User: How does a nanobody grip a site where hydrophobic side chains lie among exposed backbone groups that need hydrogen-bond partners? The target is photosystem reaction center subunit H.

Target sequence: MPSIYAKGLTGKKVVATDGTEVGKLESVIADMRTGELINILIKPDISFDTSGLDMEGDFIRIPFVAVKAAKDVVTIDMNKLRYDTRDLASIEV

Starting nanobody: QVQLQESGGGLVQPGGSLRLSCAASGSTLSNYNAGWYRQAPGKQREPVAISYVLGFELYAEPVKGRFTISRDNAQNKVYLQMNSLKPEDTAVYYCWLRNVKTKRNSWGQGTQVTVSS

Co-folded model of the target and the binder:
């Protein structure tokens, strides 16, 4: 069974754990067969540097494990955005 | 071990409403993502709605805007408000919990919802 996409929390502000404003939440991607949250998509603020980040079109694709809070504001750990991507490339030897 | 008991199913006309309730015992609901799945005869069980501990809810596309999941952590209950019911909503509805730490699933026995056209 393929993953099921469901939109939620559209428009919530997204910030990094260091306080950097990232953008706004576009959607949450989940596998509803298992209930597992997979990714979030973020529309970056025009001033936010997306270099080295995983992109889906104009949106930043963030693995859900990087999300630390998702109440009024979505908080993400920027270390998982950059170091985890480089670590995975190292492991693919 | 968490034990789940659904209630609130029944027979309803198209356009009607039902509210399903799921009582959890044996643990606190606050440690669980909670949701509702359904299974129609001859079909695979499918997700309906999930309420996450992190504070948001996701809905399957066929029920979006008609169904609302809610939870009461103080009473250890999960609810599904079903409005504007259609014959295609006919199924056995199952309460589902997933422990956010252990990743173990718990299922209720199911409650029948029948929407007759």
């Amino acid at each position: 069974m393929p993953s099921i996409y469901a939109k939620g929390l559209t428009g919530k502000k997204v910030v990094a754990t260091d306080g950097t404003e990232v953008g706004k939440l576009e959607s949450v991607i989940a596998d509803m067969r298992t209930g597992e949250l997979i990714n979030i998509l973020i529309k970056p603020d025009i001033s936010f540097d997306t270099s080295g980040l995983d992109m889906e079109g104009d949106f930043i694709r963030i693995p859900f494990v990087a999300v630390k809070a998702a109440k009024d504001v979505v908080t993400i750990d920027m270390n998982k955005l950059r170091y985890d991507t480089r670590d995975l490339a190292s492991i693919e030897v | 071990q968490v034990q789940l008991q659904e209630s609130g199913g029944g027979l309803v006309q198209p356009g009607g409403s039902l509210r399903l309730s799921c009582a959890a015992s044996g643990s606190t609901l606050s440690n669980y993502n909670a949701g509702w799945y359904r299974q129609a005869p001859g079909k695979q069980r499918e997700p309906v709605a999930i309420s996450y501990v992190l504070g948001f809810e996701l809905y399957a596309e066929p029920v979006k805007g008609r169904f609302t999941i809610s939870r009461d952590n103080a009473q250890n209950k999960v609810y599904l408000q079903m409005n504007s019911l259609k014959p295609e909503d006919t199924a056995v509805y199952y309460c589902w919990l997933r422990n956010v730490k252990t990743k173990r699933n718990s299922w209720g026995q199911g409650t029948q919802v029948t929407v007759s056209s």

Reply: It has to bury nonpolar surface without stranding polar groups. The starting binder does much of this through CDR2, with help from the framework and CDR3. All structures and binding effects here are computational predictions, with no experimental measurements behind them. Numbering is sequential along each chain, not an antibody scheme.

User: The first step combines I50->L and Y59->G in CDR2. I50 rests against target M32, and Y59 grazes target A6. What happens?

Reply: Predicted affinity increases, and this becomes the template. L50 only brushes M32, but G59 forms a backbone-to-backbone hydrogen bond with target Y5. Binder E46, P47 and A60 also gain contact with the target's N-terminal M1 and P2. Removing the tyrosine may let the backbones approach, though neither substitution is tested alone.

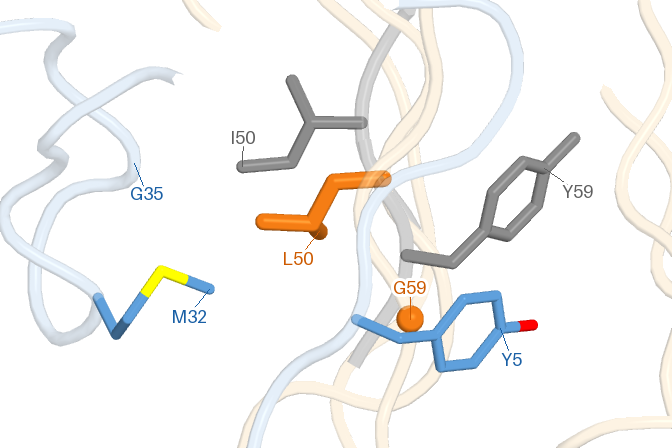
Y59->G and I50->L near target Y5, M32 and G35, with old side chains gray, new ones orange and target residues blue. Throughout, dashed lines are the polar contacts of just the one model drawn; the text goes by what most predictions agree on, which may be fewer bonds.

User: R98 in CDR3 hydrogen-bonds to the backbone of target T34 and forms a salt bridge with target E36. What about R98->K?

Reply: Predicted affinity is essentially unchanged, so the template keeps arginine. K98 hardly reaches either residue, and binder K103 loses its own salt bridge to E36. These polar links seem to add little, perhaps because water competes for them.

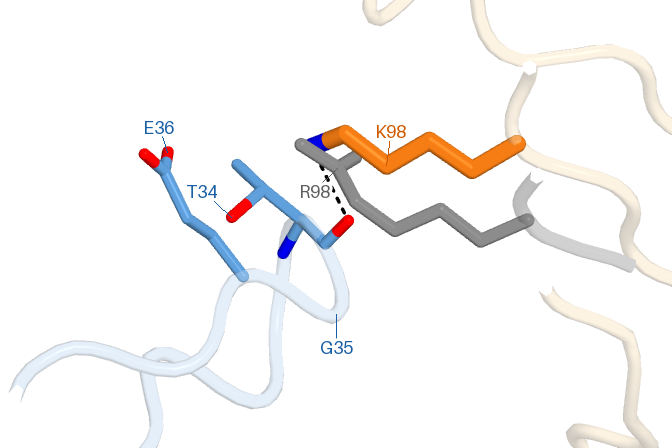
R98->K beside target T34, G35 and E36.

User: Next come Y52->D and G59->D. Y52 in CDR2 hydrogen-bonds to the backbone of target G35 and lies against target L37, while G59 pairs with target Y5.

Reply: The pair decreases predicted affinity and is dropped. D59 keeps the Y5 bond and D52 still touches L37, but the bond to G35 goes, the pose shifts, and contacts with M1 and P2 are lost. A carboxylate beside leucine is a plausible cost, although either substitution could be responsible.

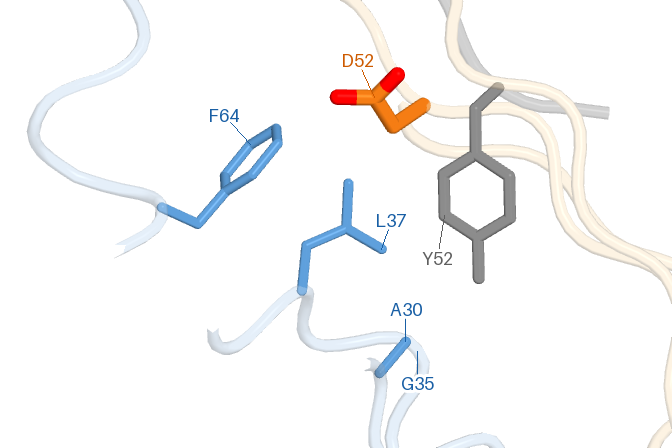
Y52->D among target A30, G35, L37 and F64.

User: L54 in CDR2 contacts target F64 and A70. How does L54->K fare?

Reply: It increases predicted affinity and joins the template. K54 hydrogen-bonds to the backbone of target F64 and V67, leans on both, and pairs its own backbone with A70. Binder F56 also gains contact with target I40, V67 and A70. Lysine probably fits because its carbon chain covers nonpolar surface while its amino group reaches carbonyls at the end of a short helix.

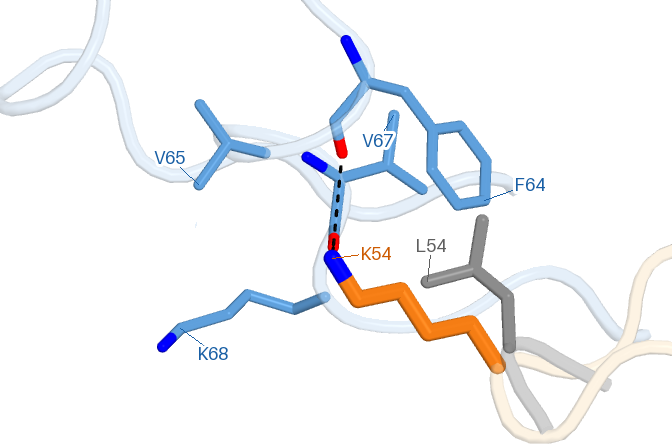
L54->K near target F64, V65, V67 and K68, with the old binder laid onto the new pose.

User: Now take L58->I with G59->M. L58 in CDR2 touches target I4, A6 and M32, and G59 has its backbone bond to target Y5.

Reply: Predicted affinity decreases, so the template stands. I58 touches A6 and target L37 but gives up I4 and M32. M59 loses the Y5 bond and merely skims target K7, while binder K54 loses its bond to target F64. Branching at 58 or bulk at 59 could disturb the fit along the target's first strand.

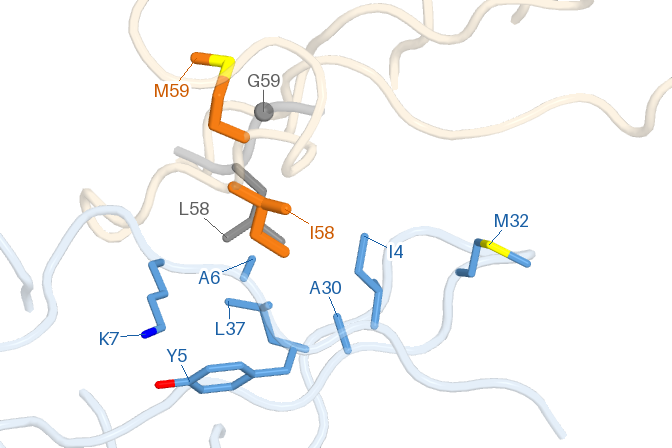
L58->I and G59->M near target I4, Y5, A6, K7, M32 and L37.

User: What does Y52->E do, replacing the tyrosine that bonds to target G35 and covers target L37?

Reply: There is a decrease in predicted affinity, and the template keeps Y52. E52 contacts L37 and target F64 but makes no bond to G35. Binder N33 picks up that backbone, while contacts with target M1 and P2 disappear. The new bond apparently cannot offset losing the ring and placing a charge against hydrophobic residues.

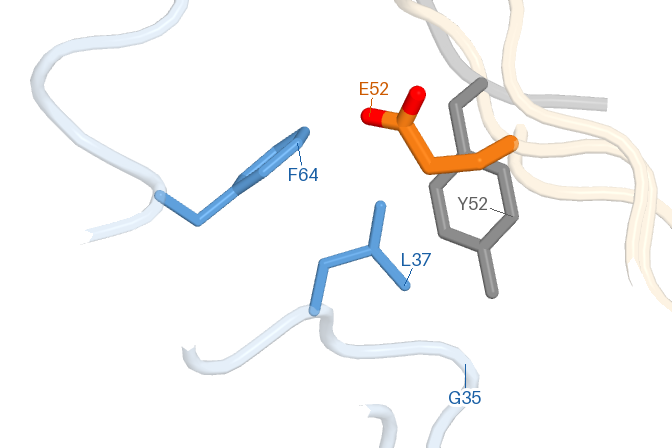
Y52->E beside target G35, L37 and F64.

User: F56 in CDR2 sits among target L9, V28, L37, I40, F64, V67 and A70. What follows from F56->Y?

Reply: Predicted affinity decreases sharply, and the substitution is discarded. No reliable binding pose emerges, so any explanation rests on the template. Its pocket is lined with nonpolar side chains, where an added hydroxyl would probably find neither room nor a partner.

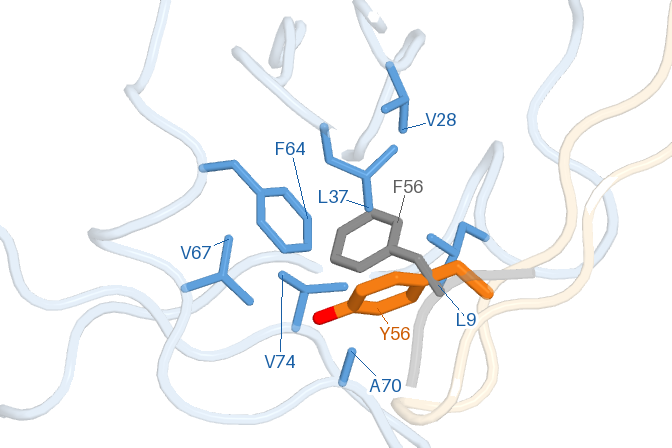
F56->Y with target L9, V28, L37, F64, V67, A70 and V74.

User: K54 bonds to the backbone of target F64 and V67, touches both, and pairs with target A70. And K54->E?

Reply: Reversing the charge decreases predicted affinity, so lysine stays. E54 keeps the F64 contact and the backbone pairing with A70, but loses the bonds to F64 and V67. A carboxylate cannot donate hydrogen bonds to carbonyls, which supports the idea that lysine's amino group matters.

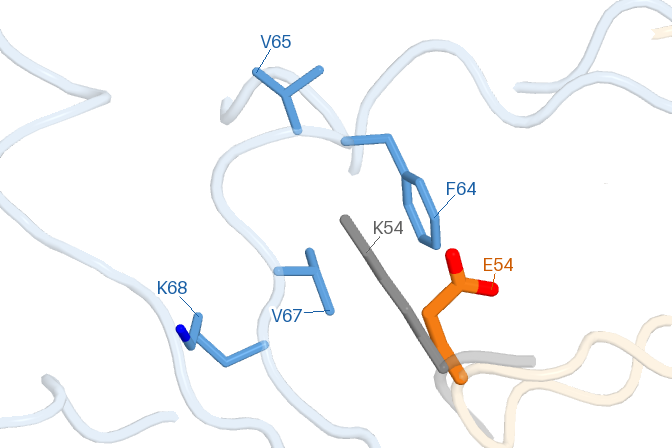
K54->E near target F64, V65, V67 and K68.

User: Suppose F56->Y comes with N105->Y. F56 fills the nonpolar pocket, and N105 in CDR3 hydrogen-bonds to the backbone of target T34.

Reply: The decrease in predicted affinity is large, and neither is kept. The complex has no dependable pose. Since F56->Y alone has the same effect, this step says little about position 105, except that tyrosine there offers no rescue.

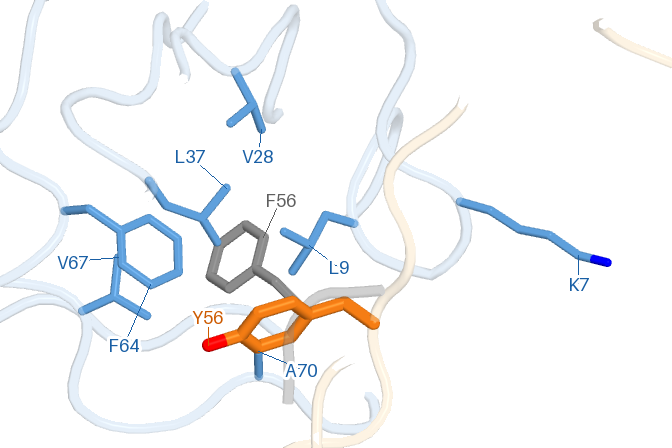
F56->Y amid target K7, L9, V28, L37, F64, V67 and A70.

User: How about Y52->L, at the residue bonded to target G35 and resting on target L37?

Reply: Predicted affinity decreases steeply, leaving the template as it is. The binder cannot be placed with confidence. Leucine has neither a flat ring nor a hydroxyl, so hydrophobicity alone seems insufficient. The contacts do not explain why it fares worse than glutamate.

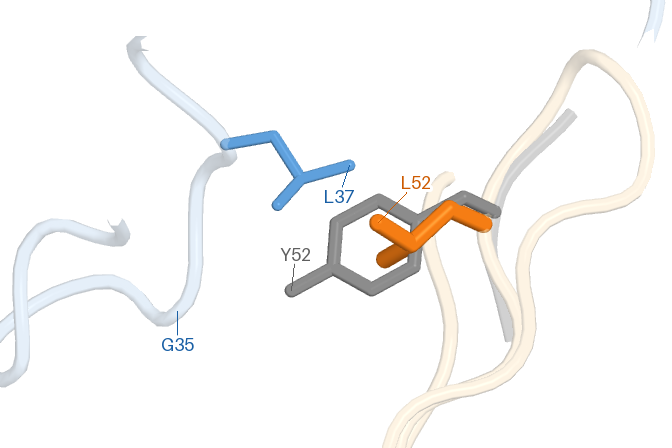
Y52->L beside target G35 and L37.

User: The following step is L58->F, where leucine meets target I4, A6 and M32.

Reply: This brings a large increase in predicted affinity and becomes the template. F58 keeps those contacts and extends to target V28 and L37. Binder F56 loses touch with target I40, and binder K103 loses its salt bridge to target E36. The ring probably fills hydrophobic space that leucine leaves open, next to the F56 pocket, outweighing both losses.

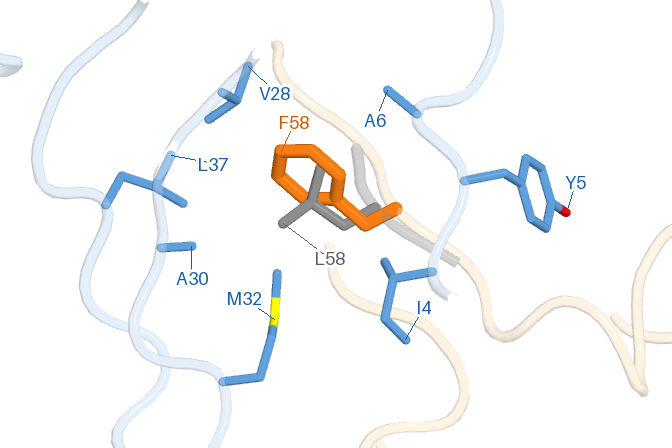
L58->F among target I4, Y5, A6, V28, A30, M32 and L37.

User: What about L50->V with Y52->D? L50 touches target M32, while Y52 bonds to target G35 and lies against both it and target L37.

Reply: Together they decrease predicted affinity greatly and are set aside. V50 touches M32 and G35, but D52 has almost no contact with G35 or L37. The pose shifts: binder N33 bonds to the backbone of target T34 and G35, while binder Y37 loses its bond to M32. Losing Y52 is the likely cause, given the other results there, but valine's share is unknown.

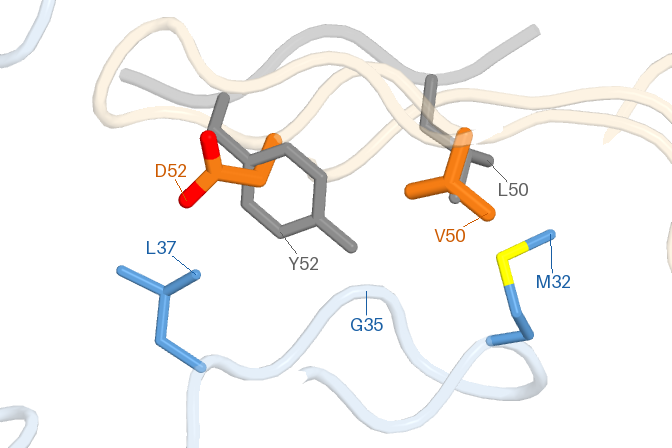
Y52->D and L50->V near target M32, G35 and L37.

User: G55 in CDR2 makes only glancing contact with target A70. What is the effect of G55->I?

Reply: A large decrease in predicted affinity results, so glycine remains. No trustworthy pose is found, and the faint original contact does not explain that. Sitting between K54 and F56, glycine may allow a turn that a branched side chain would strain.

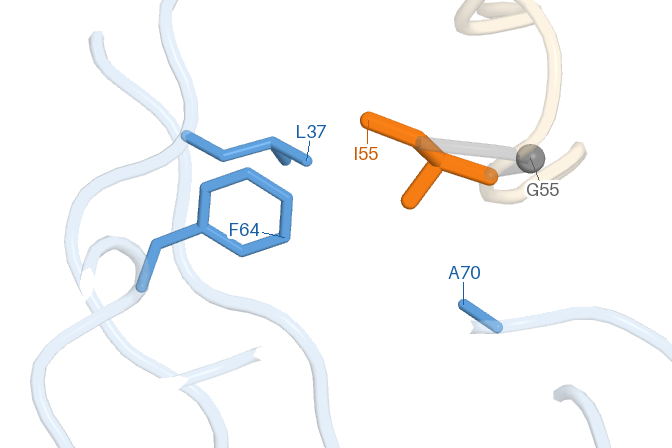
G55->I near target L37, F64 and A70.

User: And G59->A, at the residue whose backbone pairs with target Y5?

Reply: Predicted affinity decreases markedly, and the template retains G59. A59 loses the hydrogen bond and only grazes Y5, while binder E46 and P47 lose contacts with target M1, P2 and I4. Glycine may favor a close approach of the backbones. Size cannot be the whole explanation, since aspartate keeps the bond in the earlier paired step.

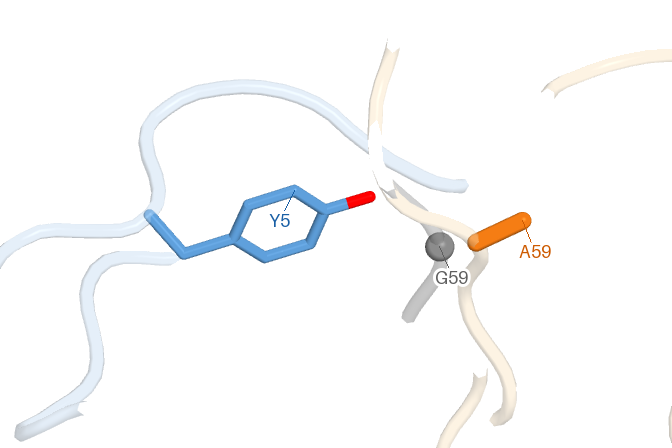
G59->A beside target Y5, with the old binder laid onto the new pose.

User: Consider Y52->W with R98->L. Y52 engages target G35 and L37, while R98 bonds to target T34 and forms a salt bridge with target E36.

Reply: For this pair, predicted affinity decreases strongly, and neither is adopted. There is no credible pose to inspect. Tryptophan may be too bulky to reproduce tyrosine's fit, and leucine removes arginine's polar links, but the effects cannot be separated.

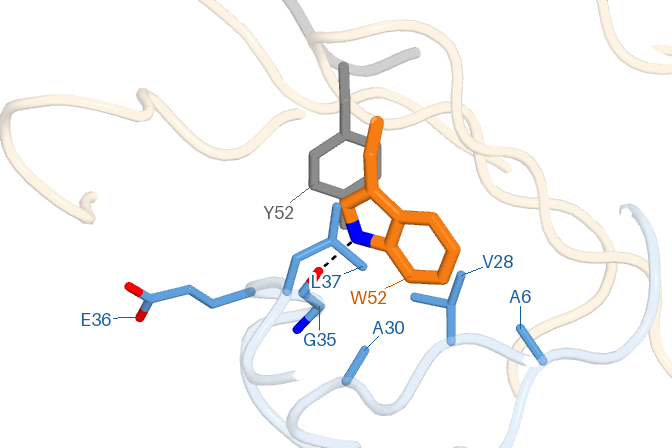
Y52->W near target A6, V28, A30, G35, E36 and L37.

User: What of F56->N with R98->K? F56 contacts target L9, V28, L37, F64, V67 and A70, and R98 links to target T34 and E36.

Reply: Predicted affinity decreases by a wide margin, and the template is unchanged. The binder's placement is again uncertain. R98->K alone is neutral on an earlier template, so suspicion falls on asparagine, which would leave the hydrophobic pocket underfilled and bury an amide.

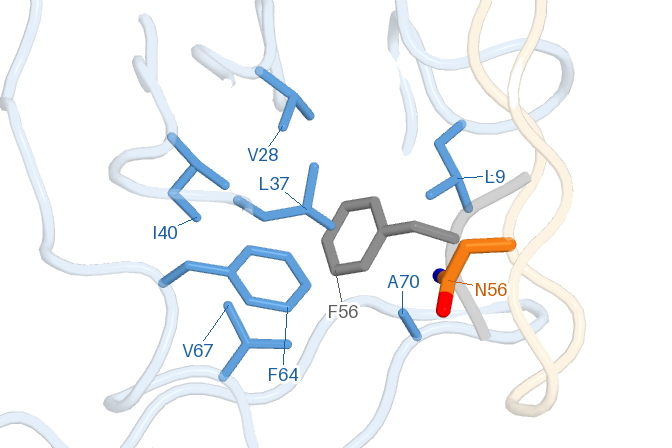
F56->N among target L9, V28, L37, I40, F64, V67 and A70.

User: Which design comes out best overall?

Reply: The one carrying I50->L, L54->K, L58->F and Y59->G. Its predicted affinity is far above the start's, and its interface is modelled with confidence.

Final sequence: QVQLQESGGGLVQPGGSLRLSCAASGSTLSNYNAGWYRQAPGKQREPVALSYVKGFEFGAEPVKGRFTISRDNAQNKVYLQMNSLKPEDTAVYYCWLRNVKTKRNSWGQGTQVTVSS

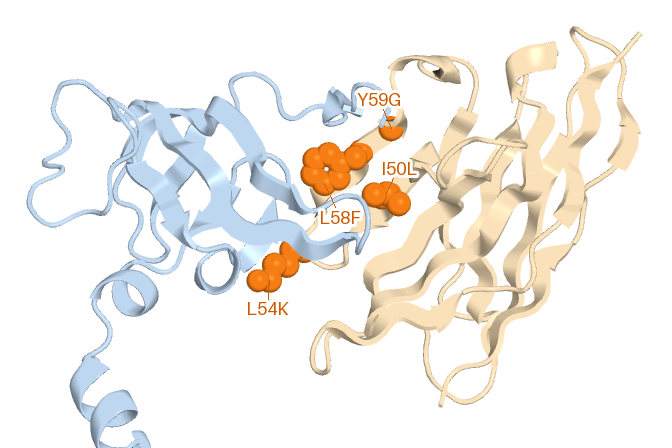
The whole final complex, with the target pale blue, the binder pale orange and side chains that differ from the start as orange spheres.

User: So what does this target want from a binder?

Reply: The predictions favor a CDR2 that combines aromatic packing with bonds to the target's backbone. Phenylalanines at binder 56 and 58 cover the hydrophobic surface around target V28 and L37. Tyrosine at 52 bonds to target G35 while covering L37, and lysine at 54 donates hydrogen bonds to target F64 and V67. Glycine is preferred at 55, probably for the turn, and at 59, where the backbone pairs with target Y5. The evidence is weaker for leucine at 50, and position 98 tolerates lysine as well as arginine.

They disfavor polar groups in the pocket at 56, acidic residues at 52 or 54, leucine in place of Y52, and adding side chains at either glycine.